Designing a nanobody against FabG

The target is bacterial 3-oxoacyl-[acyl-carrier-protein] reductase, FabG.

Target sequence: MEKQLDGYVAIVTGSTKGIGKAIAKDFAMKGADVVVIGTNKERAEKVVKELEQLGSKSFYKILDVSDFDAVHQAMDKVLQKMGKIDILVNNAGITKDNLLMKMSE

Starting nanobody, numbered sequentially along the chain: QVQLQESGGGLVQAGGSLRLSCAASGSNLSIDAADWDRQAPGKQRELVATINTAGRINYADSVKGRFTISRDNAKNTVYLQMNSLKPEDTAVYYCNAIIKRPGGARQEYWGQGTQVTVSS

The predicted pose of the binder on its target:
């Protein structure tokens, strides 16, 4: 059976542990390339390695989601490096204004 | 561990050419995506060219037809060929890449930048 999210690009904030990590792994198992967002480099590297074993072309960004300029710059770089963003899971609580600004671009 | 080093910048007259290189230190690396950005004095950093993870290449409108991005994974190097240079191309040029090391996670790396100055 073809994977449901094959060719999709997803960003999951707060994805180095807990529910966010579980969502990221589920997306990767379904064929998505997943960008991991968190604040801890060691945990993020570990998650990206797990996603790569599932076939995802993942990478991570370490950023404080309360820093609105950093979030904006990070989203621009994801668009540039991945070519698109199909799914955004705001598990870490990025404000609505930051999400809306990124999607309007 | 892995470092990106830009080179090839300098002073050139309008209409001239330069080739920038961005070399990643290490062996058995995979450069999965790369960008060139630039920042002119007093201006915001802007995208110049990109090779994304799918291998698709895109350019800023201001450089289309004059600049070419490429990569050579055997040399762990990303290039920016800049032709028909104009004074408004004067900027510090930065490379940024997603690189996979053996046994490591894909990571984003940034270079230190190289100055390009185009005189009239």
């Amino acid at each position: 059976m073809e994977k449901q999210l094959d060719g999709y690009v997803a960003i999951v904030t707060g994805s180095t542990k807990g529910i966010g990590k579980a969502i990221a792994k589920d997306f990767a198992m379904k064929g998505a390339d997943v960008v991991v967002i968190g604040t801890n480099k060691e945990r993020a590297e570990k998650v990206v390695k797990e996603l790569e074993q599932l076939g995802s072309k993942s990478f991570y960004k370490i950023l404080d989601v309360s820093d609105f300029d950093a979030v904006h710059q990070a989203m621009d770089k994801v668009l540039q490096k991945m070519g698109k963003i199909d799914i955004l899971v705001n598990n870490a609580g990025i404000t609505k204004d930051n999400l809306l600004m990124k999607m309007s671009e | 561990q892995v470092q990106l080093q830009e080179s090839g910048g300098g002073l050139v007259q309008a209409g001239g050419s330069l080739r920038l290189s961005c070399a990643a230190s290490g062996s058995n690396l995979s450069i999965d995506a790369a960008d060139w950005d630039r920042q002119a004095p007093g201006k915001q950093r802007e995208l110049v060219a990109t090779i994304n993870t799918a291998g698709r290449i895109n350019y800023a409108d201001s450089v289309k037809g004059r600049f070419t991005i490429s990569r050579d994974n055997a040399k762990n190097t990303v290039y920016l060929q800049m032709n028909s240079l104009k004074p408004e191309d004067t900027a510090v040029y930065y490379c940024n890449a997603i690189i996979k090391r053996p046994g490591g996670a894909r990571q984003e790396y940034w270079g230190q930048g190289t100055q390009v100055t185009v005189s009239s």

Every structure and every effect on binding described here comes from computation rather than experiment.

1. Is the variant with p.Gly103Arg and p.Ala105Thr predicted to bind the target worse? No, about equally, so the starting nanobody remains the working design. In CDR3, Gly103 makes a backbone hydrogen bond to target Lys49, whereas arginine finds no steady partner. Thr105 keeps alanine's contacts with target Val48 and Lys49 but loses Glu45. These helix contacts seem to have some slack.

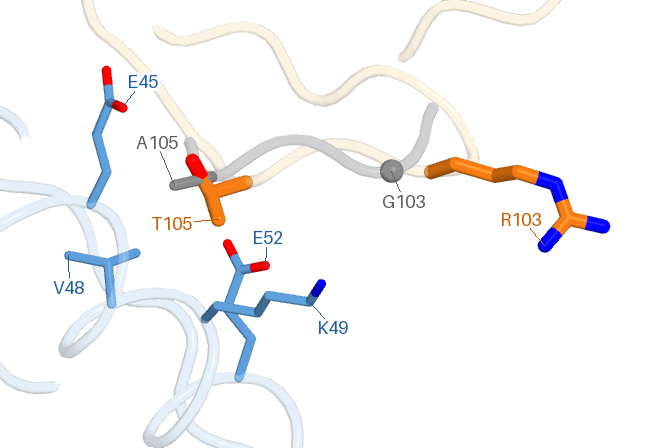
The p.Ala105Thr and p.Gly103Arg edits near target Glu45, Val48, Lys49 and Glu52, with old side chains gray, new ones orange and target residues blue. Here and below, any dashes link polar atoms that lie close in one sampled model; the discussion ignores those that don't recur across predictions.

2. Is predicted binding impaired by p.Asp35Asn, p.Gly103Phe and p.Arg106Lys? Yes, severely, and no reliable complex emerges. In the working design, CDR1's Asp35 forms salt bridges with target Lys77 and Lys81, while CDR3's Arg106 pairs with target Glu52 and lies along Lys57, Ser58 and Phe59. Asparagine lacks the charge and lysine the broad guanidinium group, but Phe103 could also contribute.

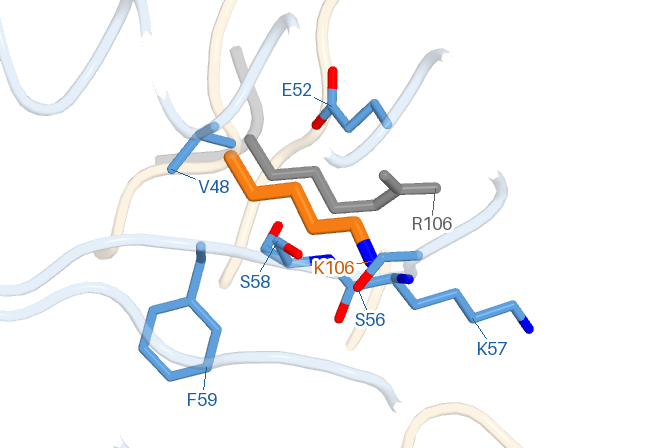
The p.Arg106Lys edit, laid onto the working design's pose, near target Glu52, Lys57, Ser58 and Phe59.

3. Is the computed effect of p.Ala33Gln with p.Arg106His enhancing, neutral or detrimental? Strongly detrimental, with the nanobody's placement left uncertain. Ala33 in CDR1 rests against target Lys81, where glutamine may not fit. At 106, the shorter, mostly uncharged histidine is a poor substitute in a salt bridge to target Glu52.

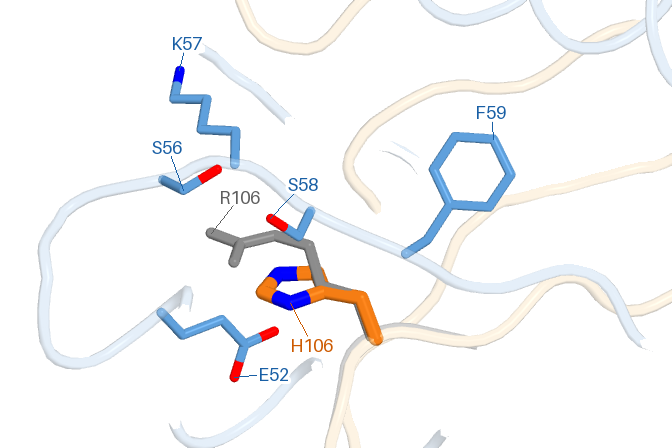
The p.Arg106His edit, superimposed on the working design's pose, beside target Glu52 and Ser56 through Phe59.

4. What is the expected binding outcome of p.Ala97Val with p.Gly104Tyr? Probably unchanged binding, and neither edit is kept. Before and after, CDR3 position 97 only grazes target Lys81, and position 104 only brushes target Lys49 and Glu52. Binder Lys100 loses its salt bridge to Glu52 at no evident net cost.

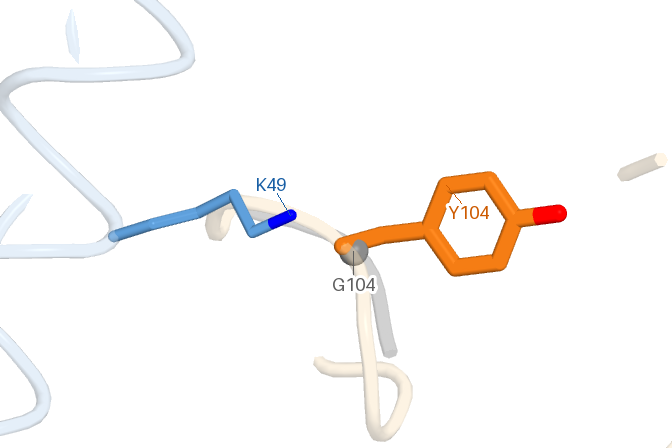
The p.Gly104Tyr edit near target Lys49.

5. Would ordering p.Asn52Leu, p.Ile98Met and p.Gly104Gln give me a better binder, by prediction? No, a much worse one that cannot be placed with confidence. CDR2's Asn52 lies against target Lys81, and CDR3's Ile98 against target Phe59 and Lys81. Since position 104 accepts tyrosine, reshaping these neighbors of Lys81 is the likelier cause.

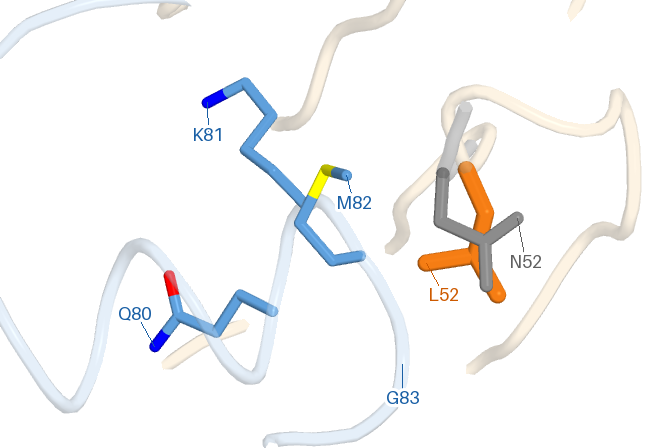
The p.Asn52Leu edit beside target Gln80, Lys81, Met82 and Gly83.

6. Is the variant with p.Asp35Ser, p.Lys100Leu and p.Gly104Asp expected to bind worse? Yes, far worse, with no dependable binding geometry. Serine cannot replace Asp35's salt bridges to target Lys77 and Lys81, nor leucine Lys100's bridge to target Glu52. Variant 4 manages without the latter, which points tentatively to Asp35.

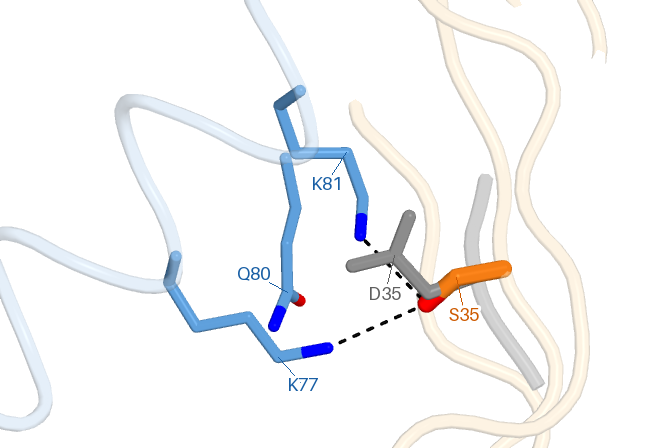
The p.Asp35Ser edit with target Lys77, Gln80 and Lys81.

7. Is modelled binding impaired by p.Thr53His and p.Asn96Val? Yes, greatly, and the complex becomes uncertain. Both original residues hydrogen-bond to target Lys81, Thr53 in CDR2 from backbone to backbone and Asn96 from the base of CDR3. Valine has no polar side chain to offer, and histidine's ring might disturb the backbone pairing.

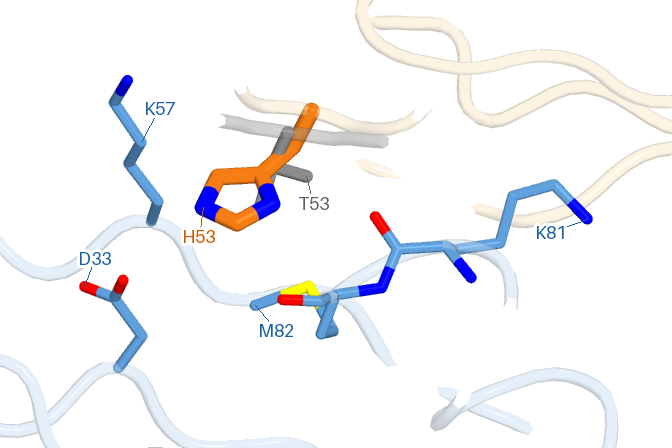
The p.Thr53His edit near target Asp33, Lys57, Lys81 and Met82.

8. How does the predicted effect of p.Thr53Val with p.Ile98Leu classify: enhancing, neutral or detrimental? Enhancing, and this variant becomes the working design. Val53 keeps the backbone bond to target Lys81 and adds packing against Lys81 and Met82, plausibly because a methyl suits this spot better than a hydroxyl. Leu98 retains isoleucine's partners, target Phe59 and Lys81. Binder Asn52 and Lys100 also gain packing with target Gly83 and Glu52, respectively. The two edits' shares cannot be separated.

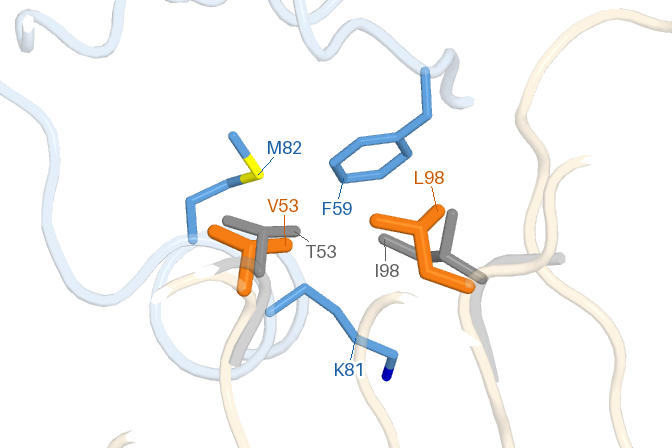
The p.Thr53Val and p.Ile98Leu edits with target Phe59, Lys81 and Met82.

9. What binding outcome is expected from p.Leu98Glu, p.Arg106Ser and p.Glu108Asp? Probably much diminished binding, with no trustworthy pose. Glutamate puts a charge where leucine meets target Phe59. Serine gives up Arg106's salt bridge to target Glu52, and aspartate shortens the CDR3 side chain that pairs with target Lys61. Any of these could matter.

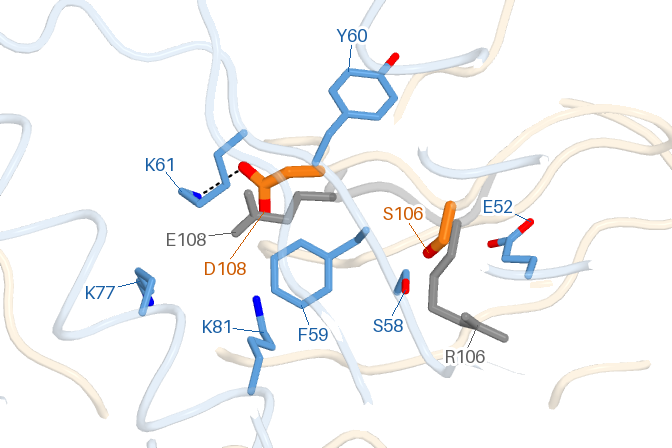
The p.Arg106Ser and p.Glu108Asp edits near target Glu52, Ser58, Phe59 and Lys61.

10. Would ordering p.Ala33Lys with p.Gly103Leu get me a better predicted binder? No, a far worse one, whose position on the target is unresolved. Lysine brings length and like charge to Ala33's contact with target Lys81. That seems likelier to hurt than leucine at 103, where variant 1 accommodates arginine.

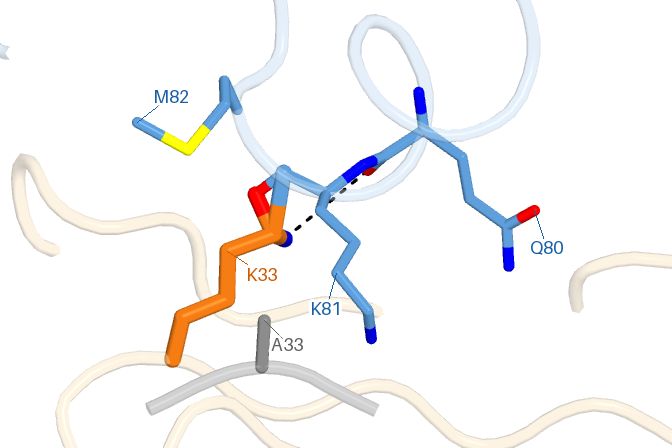
The p.Ala33Lys edit beside target Gln80, Lys81 and Met82.

11. Is the variant with p.Leu98Pro and p.Gly103Gln going to bind worse in the model? Yes, much worse, without a convincing complex. Proline removes leucine's reach toward target Phe59 and Lys81 and may distort the CDR3 backbone. Glutamine's effect on the backbone bond from position 103 to target Lys49 is unknown.

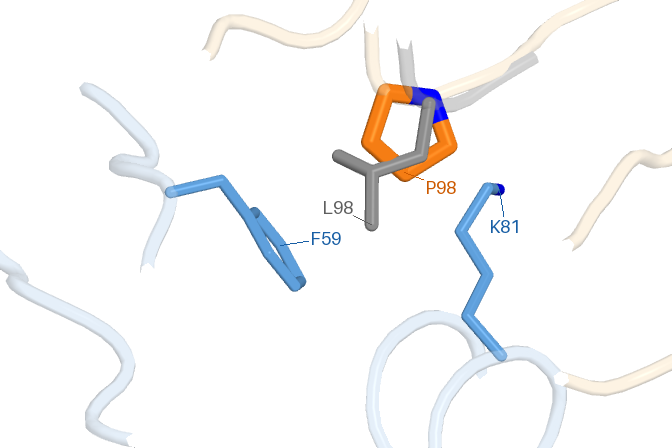
The p.Leu98Pro edit with target Phe59 and Lys81.

12. Is predicted binding impaired by p.Asp35Leu, p.Lys100Arg and p.Gly103Tyr? Yes, impaired. Leu35 touches target Lys77 but loses both of aspartate's salt bridges, and Arg100 lets go of target Glu52. Tyr103 preserves the backbone bond to target Lys49, so that bond does not require glycine. Binder Glu108 picks up a salt bridge to target Lys81 as Leu98 loses touch with it, apparently too little compensation.

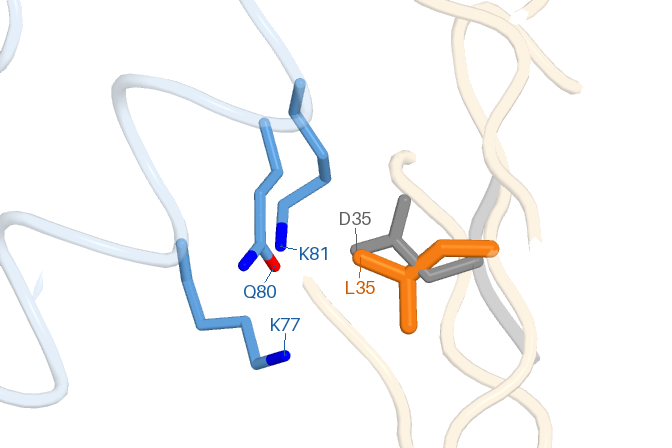
The p.Asp35Leu edit near target Lys77, Gln80 and Lys81.

13. Is the modelled effect of p.Ala33Ser with p.Asn96Gly enhancing, neutral or detrimental? Detrimental. Ala33's packing and Asn96's hydrogen bond with target Lys81 both fade to marginal contact, and binder Asp35 loses its bridge to target Lys77. Binder Glu108 again pairs with Lys81, giving up packing against target Phef59 and Lys61. Loosening the residues around Lys81 seems to unsettle their neighbors.

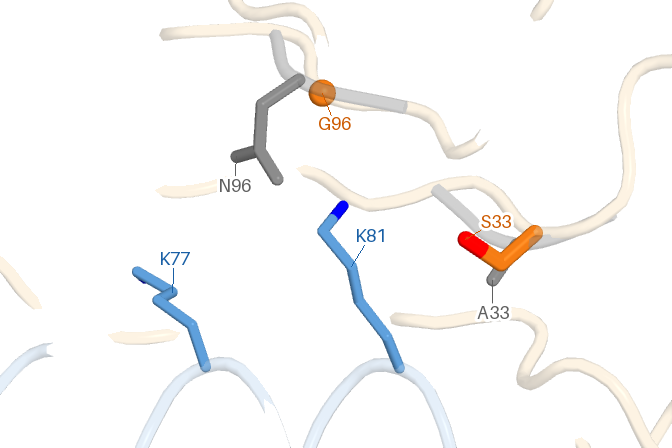
The p.Asn96Gly and p.Ala33Ser edits with target Lys77 and Lys81.

14. What is the expected outcome of p.Asp35Arg, p.Asn96Gly and p.Ala105Val? Probably a large loss of binding, with no settled placement. Arginine reverses the charge facing target Lys77 and Lys81, and glycine removes Asn96's hydrogen bond to Lys81. Valine adds bulk against target Glu45 and Val48, but the similarly shaped threonine is tolerated in variant 1, so repulsion at 35 is more suspect.

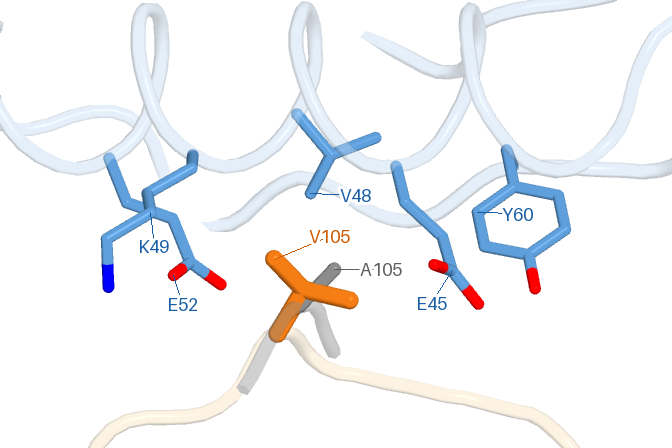
The p.Ala105Val edit near target Glu45, Val48 and Lys49.

15. Would ordering p.Ser30Thr, p.Arg101Ala and p.Gly104Glu give me a better binder in prediction? Yes, a better one, and all three edits enter the working design. Position 30 in CDR1 and position 101 in CDR3 have no steady target contact before or after, and 104 still only skims target Lys49 and Glu52. The gains lie elsewhere: binder Asp32 forms a salt bridge with target Lys57, which Val53 now also touches. A more negative binder may suit this lysine-rich surface, but the edited residues' own contacts do not explain the result.

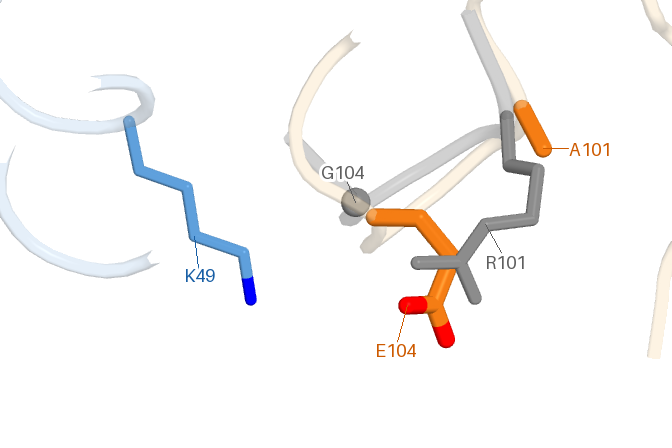
The p.Gly104Glu and p.Arg101Ala edits with target Lys49.

16. Is the variant with p.Ala105Lys and p.Gln107Met predicted to bind worse? Yes, far worse. Lys105 keeps alanine's helix contacts and even adds a salt bridge to target Glu45. However, Met107 in CDR3 lies against target Tyr60 without glutamine's hydrogen bond, and binder Asp32 and Val53 both lose target Lys57. A new salt bridge evidently need not outweigh losses elsewhere.

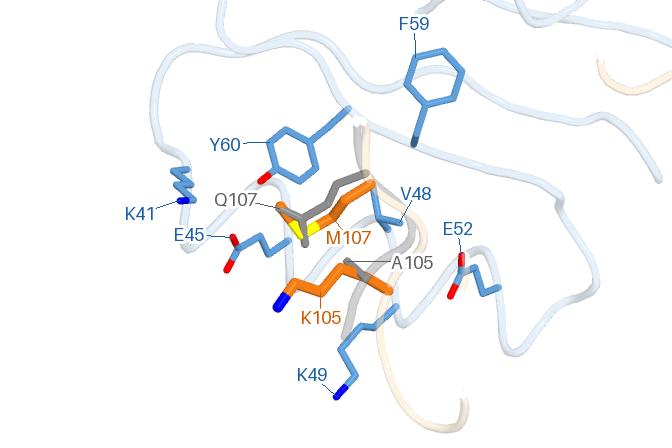
The p.Ala105Lys and p.Gln107Met edits near target Glu45, Val48, Lys49 and Tyr60.

17. Is computed binding impaired by p.Asn96Gly with p.Leu98Phe? Yes, heavily. Gly96 drops the hydrogen bond to target Lys81, while Phe98 keeps leucine's partners, target Phe59 and Lys81. Binder Glu108 trades its Phe59 contact for a bridge to Lys81. In CDR2, Thr50 loses its bond to the backbone of target Gln80 and Val53 leaves target Lys57, suggesting that the larger ring, the missing asparagine or both shift the fit.

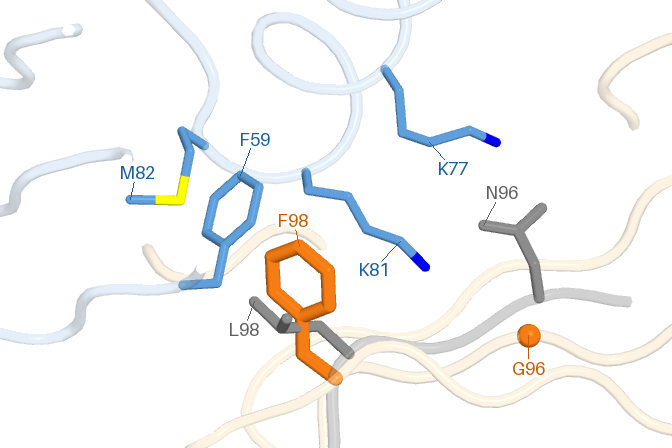
The p.Leu98Phe and p.Asn96Gly edits with target Phe59, Lys77, Lys81 and Met82.

18. Is p.Asp35Phe with p.Arg106Ile predicted to be enhancing, neutral or detrimental? Sharply detrimental, and no credible complex forms. Hydrophobic side chains cannot supply Asp35's salt bridges to target Lys77 and Lys81, or Arg106's to target Glu52. Losing charge pairs in two separate patches probably explains the result.

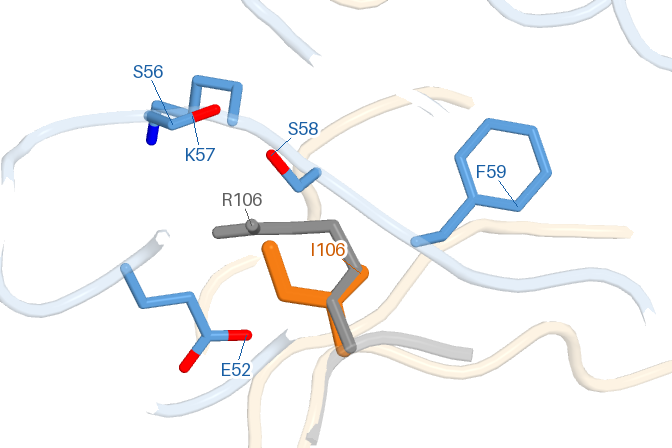
The p.Arg106Ile edit beside target Glu52 and Ser56 through Phe59.

19. What binding outcome is expected from p.Leu98Tyr, p.Arg106His and p.Glu108Gln? Probably greatly diminished binding, with the orientation left in doubt. Tyrosine may crowd leucine's place against target Phe59 and Lys81. Histidine is unlikely to maintain Arg106's pairing with target Glu52, and glutamine neutralizes the partner of target Lys61.

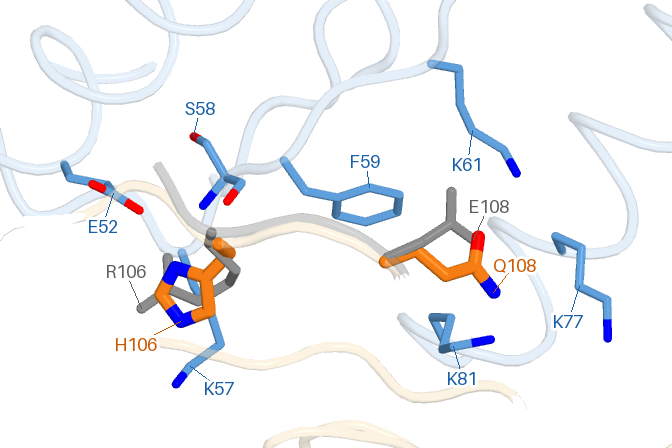
The p.Arg106His and p.Glu108Gln edits, overlaid on the working design's pose, near target Glu52, Phe59 and Lys61.

The best design overall is variant 15, carrying p.Ser30Thr, p.Thr53Val, p.Ile98Leu, p.Arg101Ala and p.Gly104Glu. It is predicted to bind far better than the starting nanobody, with a confidently modelled interface.

Final sequence: QVQLQESGGGLVQAGGSLRLSCAASGSNLTIDAADWDRQAPGKQRELVATINVAGRINYADSVKGRFTISRDNAKNTVYLQMNSLKPEDTAVYYCNALIKAPGEARQEYWGQGTQVTVSS

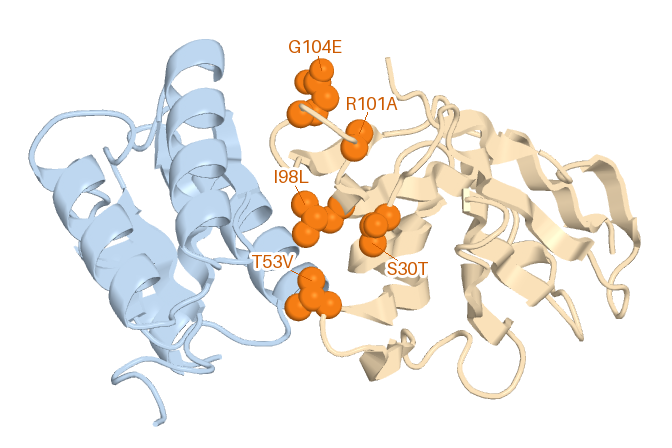
The whole final complex, with the target pale blue, the binder pale orange and side chains that differ from the start as orange spheres.

The predictions favor a binder that closely surrounds target Lys81: an acid at 35, a small Ala33, a hydrogen-bonding Asn96, Asn52 alongside, and compact aliphatic side chains at 53 and 98, which also reach target Met82 and Phe59, respectively. The framework contributes too, with Asp37 and Trp110 meeting target Lys77 and Leu47 meeting target Gln80.

Beyond that center, the favored design pairs Arg106 with target Glu52, Glu108 with target Lys61 and Asp32 with target Lys57, and hydrogen-bonds Gln107 to target Tyr60. Binder positions 103 and 104 appear more forgiving.

The predictions argue against replacing Asp35, Asn96 or Arg106, enlarging Ala33, or putting a ring or a charge at 98. Every variant that does so fares worse, although each carries several edits, so these preferences remain inferences.